# Designing a minibinder against a PilZ domain protein

The target is a PilZ domain-containing protein from Piscirickettsiaceae, and its sequence here may represent a single domain.

Target sequence: MIQPTFDIDKRNAERVSTERPITVQSNQSTITAKMIDLSLVGIGVLSEKPILEGNEIQITFSLPNINNKELVLCGIATRTAHVQHQYLIGIQFKDLSNYIQSVINDFIHSHQRYQ

The site lies mainly on β-strands. It includes the target's hydrophobic Ile36, Leu46, Ala81, Val83 and Leu88, along with polar residues such as Ser17, Asp37, Arg79 and Gln84. A 76-residue minibinder meets this surface with helices 2 and 4.

Starting binder: PSKAFSFFKRLVFGNGGEEITIEEFLSRLASAVENGNFTEEELYEIFEEAKEFFALDEDEFQFFYNFMRFILRSRQ

Computed backbone of the complex, before any changes:
């Protein structure tokens, strides 16, 4: 029982570093990229292809705390930076269910304890 | 004046003092981290200077700092 009972400030949401594959679908394109961090409000992504800011996207990735079952989430690309030859993309989650929030929260707190 | 501030200034102004973007700063820092011997504490201190210089909010700060931590851990 780690999560407090009061509201969490979204701007200060806890982020954990994690390297795992992610699939991003935007319009009719599908790209494979790398998740580099995860929080209750979003993910950081490193990609060889750009994703325009403001685009609504679908994100697919797995987490070990649910036996690597794939999660399919919606988000919005809120930030993009072109660094060296890659794109660093910030994605804010949209309309997470309580179940998905619980799964992500458990992963974040488990990850911190074992890392 | 700290070691991190001096290094930050070298990254930002080392090419003749022209104002750089956050993207160019990140590219230069990533190259330095890949070829250097940085600690996470040193990296964080450099990013505190960047936060003030580029007027980053807390979300931007954490986003870019975590990217650089990823780079640091990947090369060390």
């Amino acid at each position: 029982m780690i999560q407090p009972t009061f509201d969490i400030d979204k701007r200060n949401a806890e982020r954990v570093s994690t390297e795992r594959p992610i699939t991003v679908q935007s319009n009719q394109s599908t790209i494979t990229a790398k998740m580099i961090d995860l929080s209750l409000v979003g993910i950081g992504v490193l990609s060889e292809k750009p994703i325009l800011e403001g685009n609504e996207i679908q994100i697919t990735f797995s987490l070990p705390n649910i036996n690597n079952k794939e999660l399919v989430l919606c988000g919005i690309a809120t930030r993009t930076a072109h660094v060296q030859h890659q794109y660093l993309i910030g994605i804010q989650f949209k309309d997470l269910s309580n179940y998905i929030q619980s799964v992500i929260n458990d992963f974040i707190h488990s990850h911190q304890r074992y890392q | 004046p700290s070691k991190a501030f001096s290094f930050f200034k070298r990254l930002v102004f080392g090419n003749g003092g022209e104002e750089i973007t956050i993207e160019e700063f990140l590219s230069r820092l990533a190259s330095a981290v890949e070829n250097g011997n940085f600690t996470e504490e040193e990296l964080y201190e450099i990013f505190e200077e960047a936060k003030e210089f580029f007027a980053l909010d807390e979300d931007e700060f954490q986003f870019f700092y975590n990217f650089m931590r990823f780079i640091l851990r990947s090369r060390q």

All structures and binding effects described here are computed, not measured. Each design mutates the template, the best binder so far, and is compared with it.

## E34V+E60R

Predicted affinity decreases with E34V+E60R, and no reliable binding pose emerges. The binder's Glu34 only grazes target Gln84, but its Glu60 forms a salt bridge with target Arg79. Arginine at 60 would bring like charges together, a plausible cause, although the paired mutations cannot be separated.

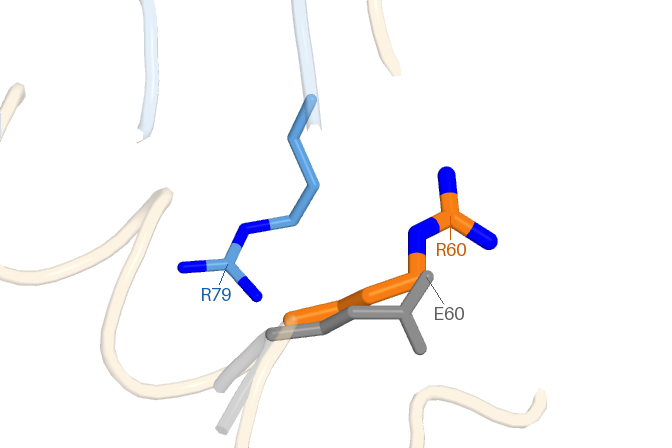
E60R and target Arg79, with the old side chain gray, the new one orange and target residues blue, as in all the close-ups. Dashes in these pictures mark polar contacts in a single prediction; the discussion ignores those that don't recur across predictions.

## A30P

A30P lowers predicted affinity and leaves the pose uncertain. The binder's Ala30 has little contact with target Gln84, but it sits in helix 2. Proline lacks the backbone NH needed for helical hydrogen bonding, so it probably distorts the helix.

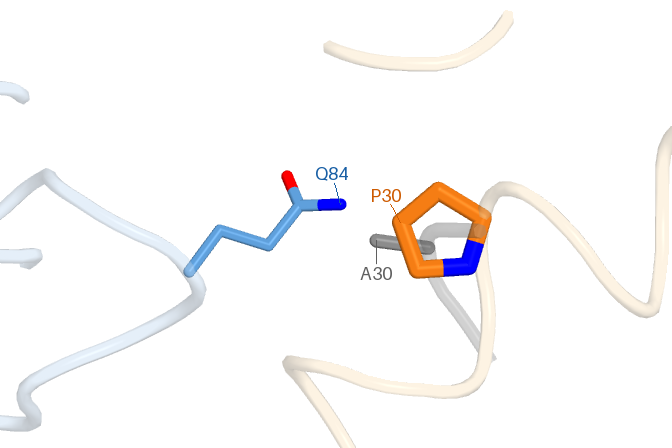
A30P laid onto the template's pose, beside target Gln84.

## E34Q

With E34Q, predicted affinity is essentially unchanged. The binder's new amide hydrogen-bonds to target Gln84, which the glutamate scarcely reached. An exposed hydrogen bond may gain little because it replaces bonds to water.

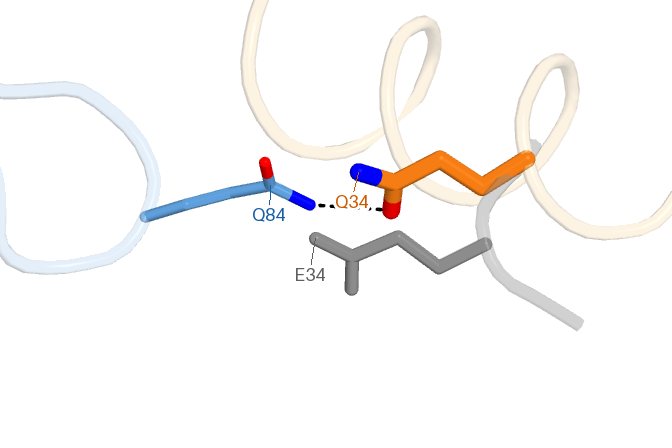
E34Q beside target Gln84.

## E34Q+F64Y

E34Q+F64Y also leaves predicted affinity about level. Binder Gln34 again bonds to target Gln84, and in helix 4, Tyr64 rests on target Leu88 as the phenylalanine did. Binder Ser27 loses its hydrogen bond to the target's Gln84 backbone. The starting binder remains the template.

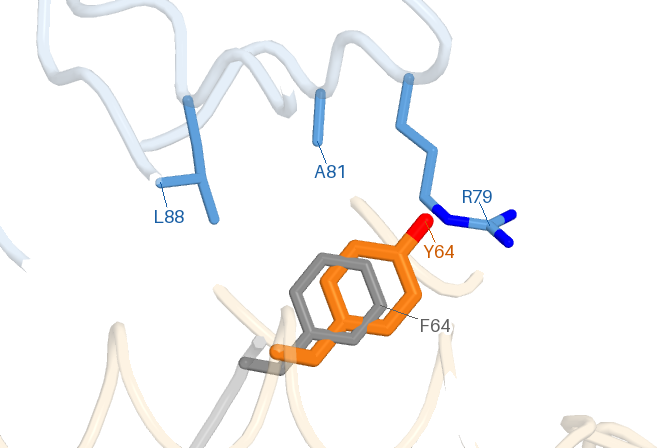
F64Y with target Arg79, Ala81 and Leu88.

## E23A+F63Y

Predicted affinity falls sharply with E23A+F63Y, and the model cannot place the binder confidently. In helix 2, binder Glu23 lay against target Ala81 and His82 and hydrogen-bonded to the latter's backbone, which an alanine side chain cannot do. In helix 4, Phe63 nestled against target Arg79, Leu88, Ile89 and Gly90, where an added hydroxyl may not fit. Either change could be responsible.

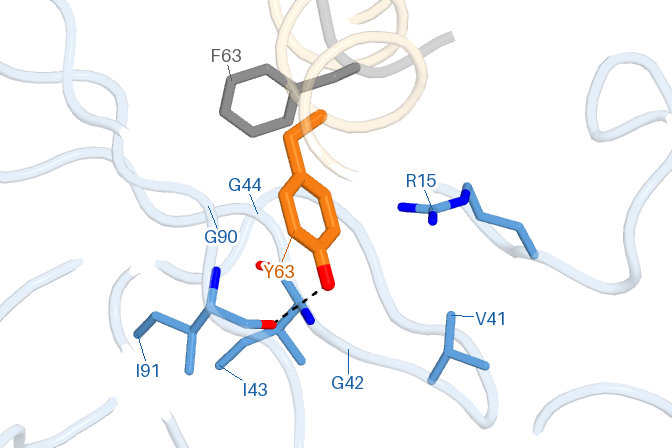
F63Y with target residues including Arg15, Gly44 and Gly90.

## E34V+F67L

E34V+F67L causes a large decrease in predicted affinity, again without a dependable pose. The binder's Phe67, in helix 4, spans target Ile36, Leu46, Val83 and Leu88, and the smaller leucine may underfill this hydrophobic patch. E34V could contribute too, since it is never tested alone.

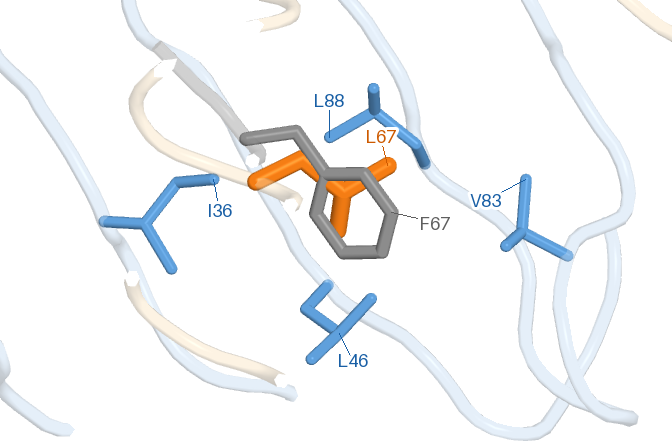
F67L with target Ile36, Leu46, Val83 and Leu88.

## F63M

F63M increases predicted affinity. Binder Met63 keeps the ring's contacts with target Arg79, Leu88, Ile89 and Gly90 and also reaches Gly44. Glycines leave a strand's backbone uncovered, and a flexible side chain may follow that surface better than a rigid ring. Binder Gln62 now touches target Arg15, while Ser27 gives up its bond to the target's Gln84 backbone. This design becomes the template.

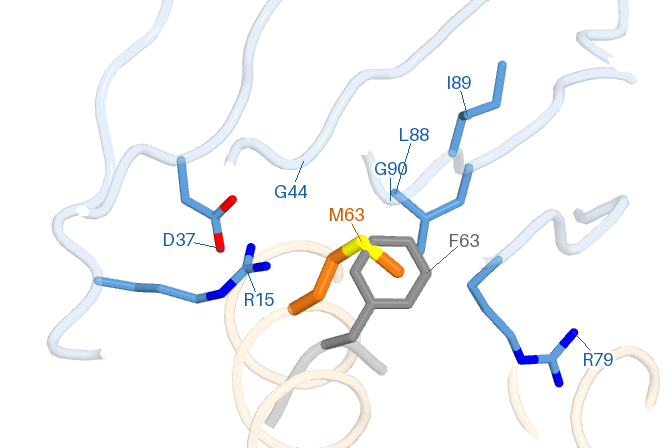
F63M with target residues including Gly44, Arg79, Leu88, Ile89 and Gly90.

## N66Q

N66Q decreases predicted affinity steeply. In the template, binder Asn66 in helix 4 hydrogen-bonds to target Ser17 and Asp37. Glutamine, one methylene longer, touches target Arg15 and Asp37 but makes neither bond. Binder Met63 also loses target Gly44, and binder Arg69 loses its bond to target Ser17. The amide's reach appears to matter.

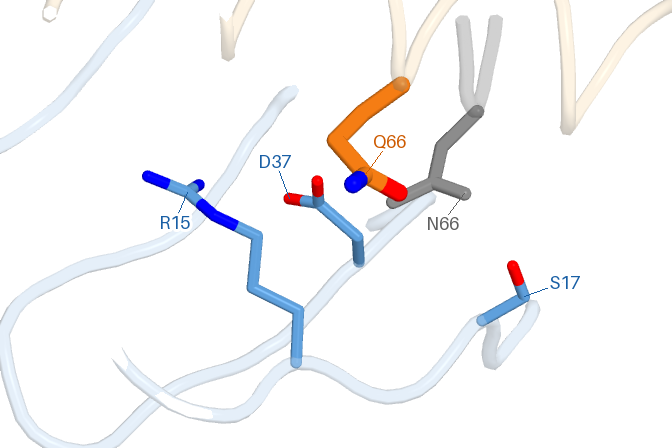
N66Q with target Arg15, Ser17 and Asp37.

## L26F+R73E

For L26F+R73E, predicted affinity is much lower and the pose is unresolved. Binder Leu26 in helix 2 sits against target Val83, where a ring may be too bulky. Binder Arg73 in helix 4 merely brushes target Ser17, but reversing its charge could be unfavorable near target Glu19. Neither explanation is tested separately.

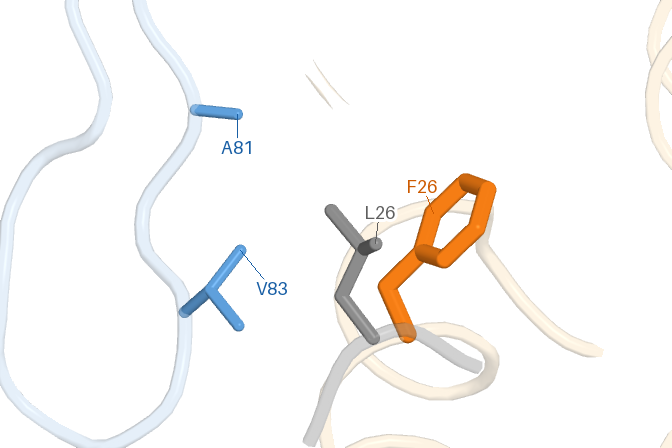
L26F with target Ala81 and Val83.

## E23H+R73T

A large drop in predicted affinity follows E23H+R73T. In this template, binder Glu23 forms a salt bridge with target Arg79 and contacts Ala81 and His82, whereas histidine retains only Ala81. Binder Thr73 has no stable target contact. New bonds from binder Ser27 and Glu34 to target Gln84, and from binder Asp57 to target Arg79, do not compensate. Losing the acid at 23 is a plausible cause, though R73T may share the cost.

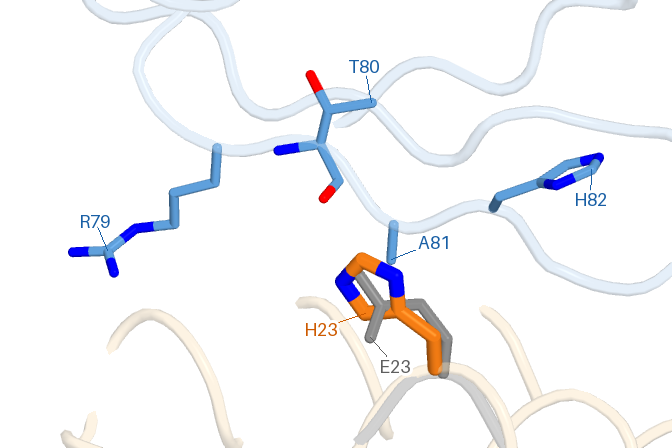
E23H with target Arg79, Thr80, Ala81 and His82.

## A55S+N66Q

A55S+N66Q greatly reduces predicted affinity. Binder position 55 lies in a loop and makes no lasting target contact as either residue. Binder Gln66 keeps the hydrogen bond to target Ser17 this time, but again lacks the one to Asp37, and binder Met63 again loses target Gly44. Those shared losses may explain both N66Q results.

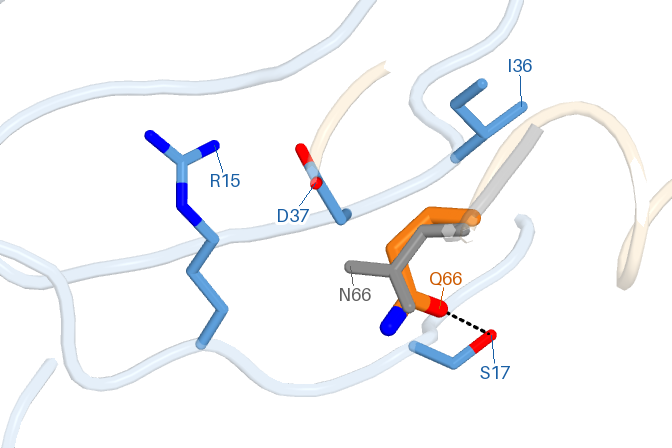
N66Q with target Arg15, Ser17, Ile36 and Asp37.

## A30I+R69L

Predicted affinity holds steady with A30I+R69L. Binder Ile30 leans on target Gln84 more fully than alanine did, and binder Ser27 gains hydrogen bonds there. In helix 4, Leu69 loses the arginine's bond to target Ser17, and contact with target Val83 passes from binder Phe67 to Glu23. The gains and losses may cancel, or each may be minor.

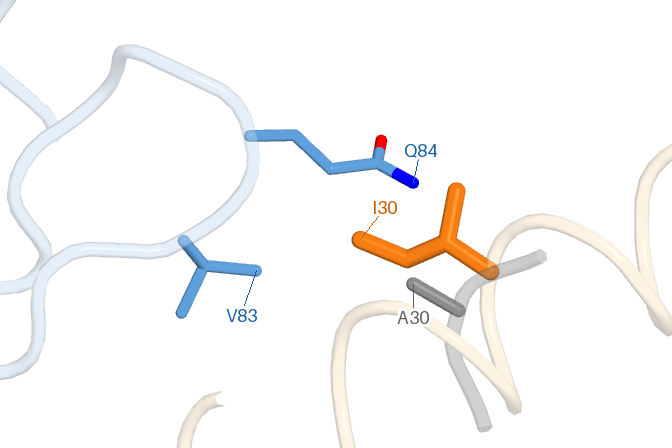
A30I with target Val83 and Gln84.

## F70L

F70L makes little difference to predicted affinity. In helix 4, binder Phe70 covers target Glu19, Lys34, Ile36 and Leu46, while leucine keeps only Glu19 and Ile36. Binder Met63 also loses target Arg79, and binder Phe67 loses target Ile36. The contacts do not explain why these losses cost so little.

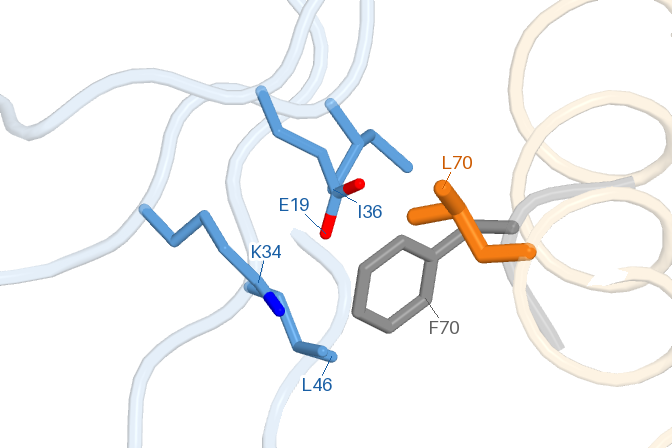
F70L with target Glu19, Lys34, Ile36 and Leu46.

## E23I+F67M

With E23I+F67M, predicted affinity decreases substantially, and the binder shifts on the target. Binder Ile23 keeps target Ala81 but loses His82 and the Arg79 salt bridge. Binder Met67 stays on target Leu88 but trades Ile36, Leu46 and Val83 for Gly44, Val45 and Ile89. Both the acid and the ring may help hold the binder in register, but their effects are confounded.

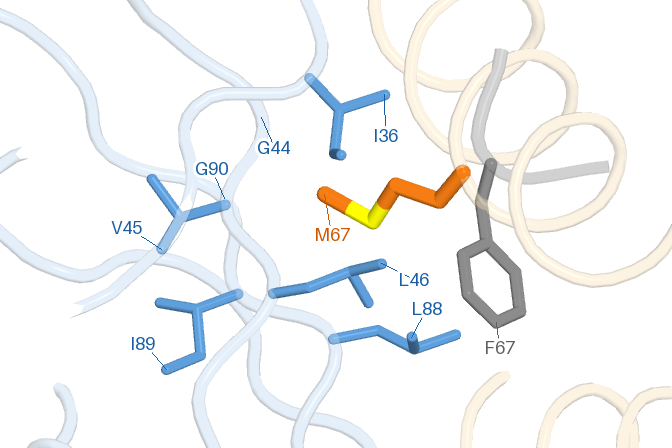
F67M with target residues including Ile36, Gly44, Val45, Leu46, Leu88 and Ile89.

## E23D+F70Y

Predicted affinity increases with E23D+F70Y. Binder Asp23 still contacts target Ala81 and His82, exchanging the Arg79 salt bridge for a hydrogen bond to the His82 backbone. That particular salt bridge therefore looks dispensable. Binder Tyr70 preserves the ring's packing and adds a hydrogen bond to target Lys34, suiting a spot where hydrophobic and charged surfaces meet. Binder Ser27 regains the target's Gln84 backbone, while Met63 loses target Arg79. Neither mutation can claim the gain alone, and both enter the template.

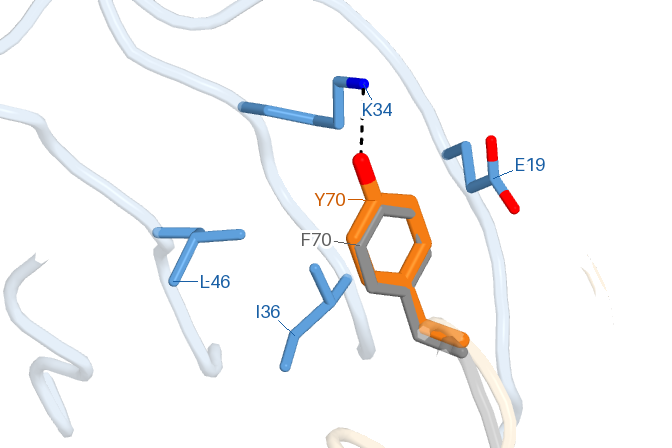
F70Y with target Glu19, Lys34, Ile36 and Leu46.

## E34K

E34K has no appreciable effect on predicted affinity. Binder Lys34 hydrogen-bonds to target Gln84, as does the backbone of binder Ser27. Glutamate, glutamine and lysine perform similarly at binder position 34, suggesting that charge matters little there.

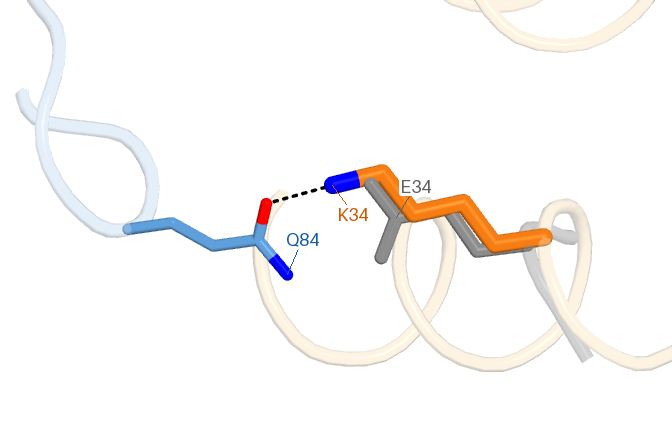
E34K beside target Gln84.

## A30K+F64Y

A30K+F64Y raises predicted affinity. Unlike alanine, binder Lys30 both lies along target Gln84 and hydrogen-bonds to it. Binder Tyr64 keeps target Ala81 and Leu88 but leaves Arg79, which gains salt bridges from binder Asp57 and Asp59. The binder's Ser27 backbone also bonds to target Gln84. F64Y brought no gain alongside E34Q, which hints at a role for Lys30, but that was a different template. Both mutations are carried forward.

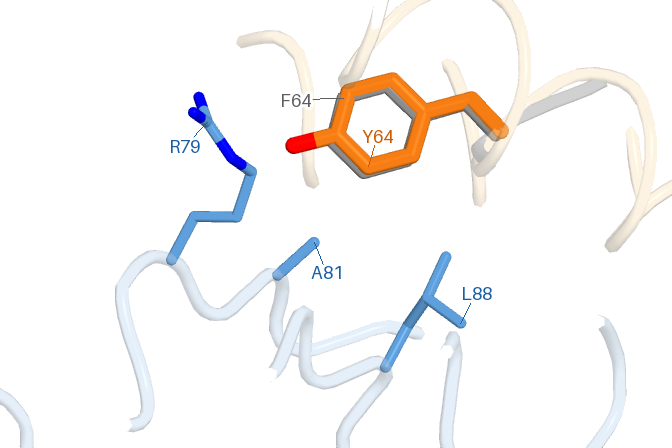
F64Y with target Arg79, Ala81 and Leu88.

## E60D+R69K

Predicted affinity barely moves with E60D+R69K. Binder Asp60 preserves the packing and salt bridge with target Arg79, while Lys69 loses the arginine's bond to target Ser17. The salt bridges from binder Asp57 to target Arg79 and from binder Arg73 to target Glu19 also disappear, so neither seems essential.

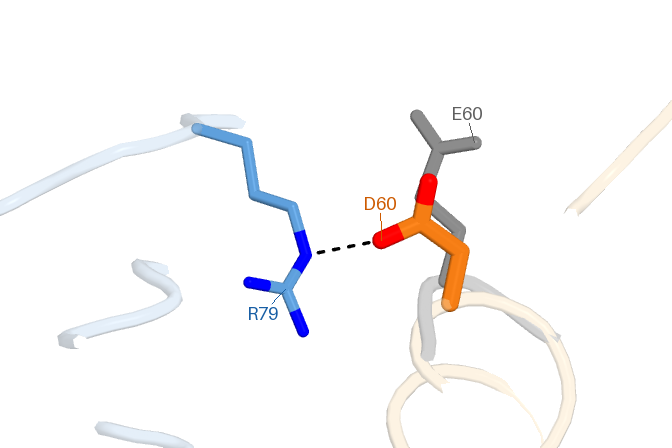
E60D beside target Arg79, in the design that also carries R69K.

## E60D

E60D alone leaves predicted affinity much the same. The shorter binder side chain no longer packs against target Arg79 but keeps its salt bridge, while binder Asp57 loses its own. Charge appears more important than length at position 60, and the template keeps its glutamate.

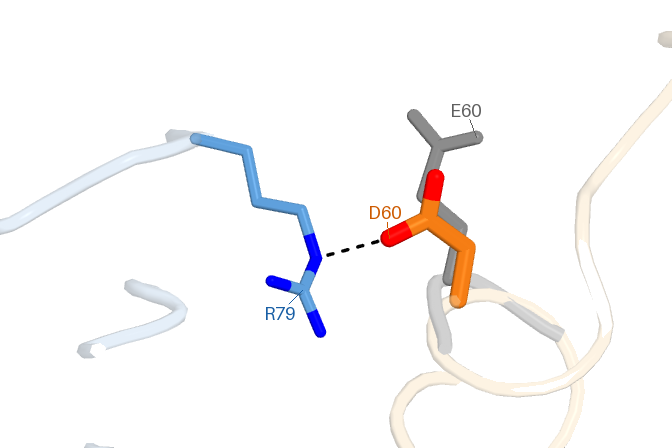
E60D as a single mutation, beside target Arg79.

## The final design

The best design combines E23D+A30K+F63M+F64Y+F70Y. Its predicted affinity is far higher than the starting binder's, and its interface is modelled with confidence. Binder Tyr70 still packs against target Lys34, although their hydrogen bond is absent from this model.

Final binder: PSKAFSFFKRLVFGNGGEEITIDEFLSRLKSAVENGNFTEEELYEIFEEAKEFFALDEDEFQMYYNFMRYILRSRQ

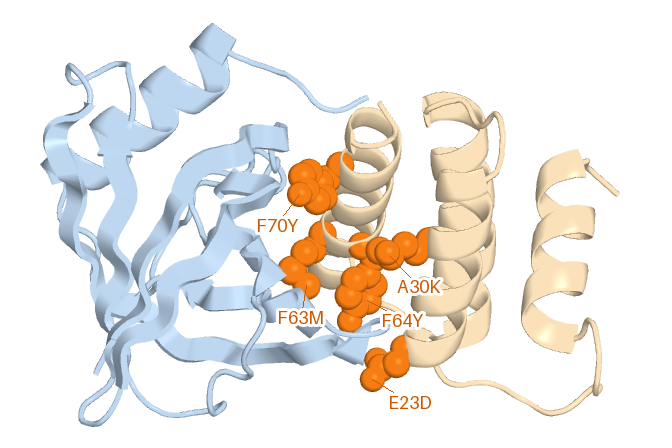
The final complex, with the target pale blue, the binder pale orange and side chains that differ from the start shown as orange spheres.

## What this target wants from a binder

On binder helix 4, the predictions favor flexible methionine at 63 over target Gly44 and Gly90, phenylalanine at 67 on the hydrophobic patch, and asparagine at 66 to bond with target Ser17 and Asp37. Aromatic rings suit 64 and 70, though leucine is tolerated at 70. An acid of either length at 60 complements target Arg79.

On binder helix 2, they favor an acid at 23 near the target's His82 backbone, leucine at 26 against target Val83, and polar residues at 27, 30 and 31 around target Gln84. Binder positions 34 and 69 appear more permissive.

The clearest mutations to avoid are proline at 30 and glutamine at 66. On weaker evidence, from paired mutations only, the predictions also disfavor losing the acid at 23, replacing Phe67 or Arg73, and placing phenylalanine at 26, valine at 34, arginine at 60 or tyrosine at 63.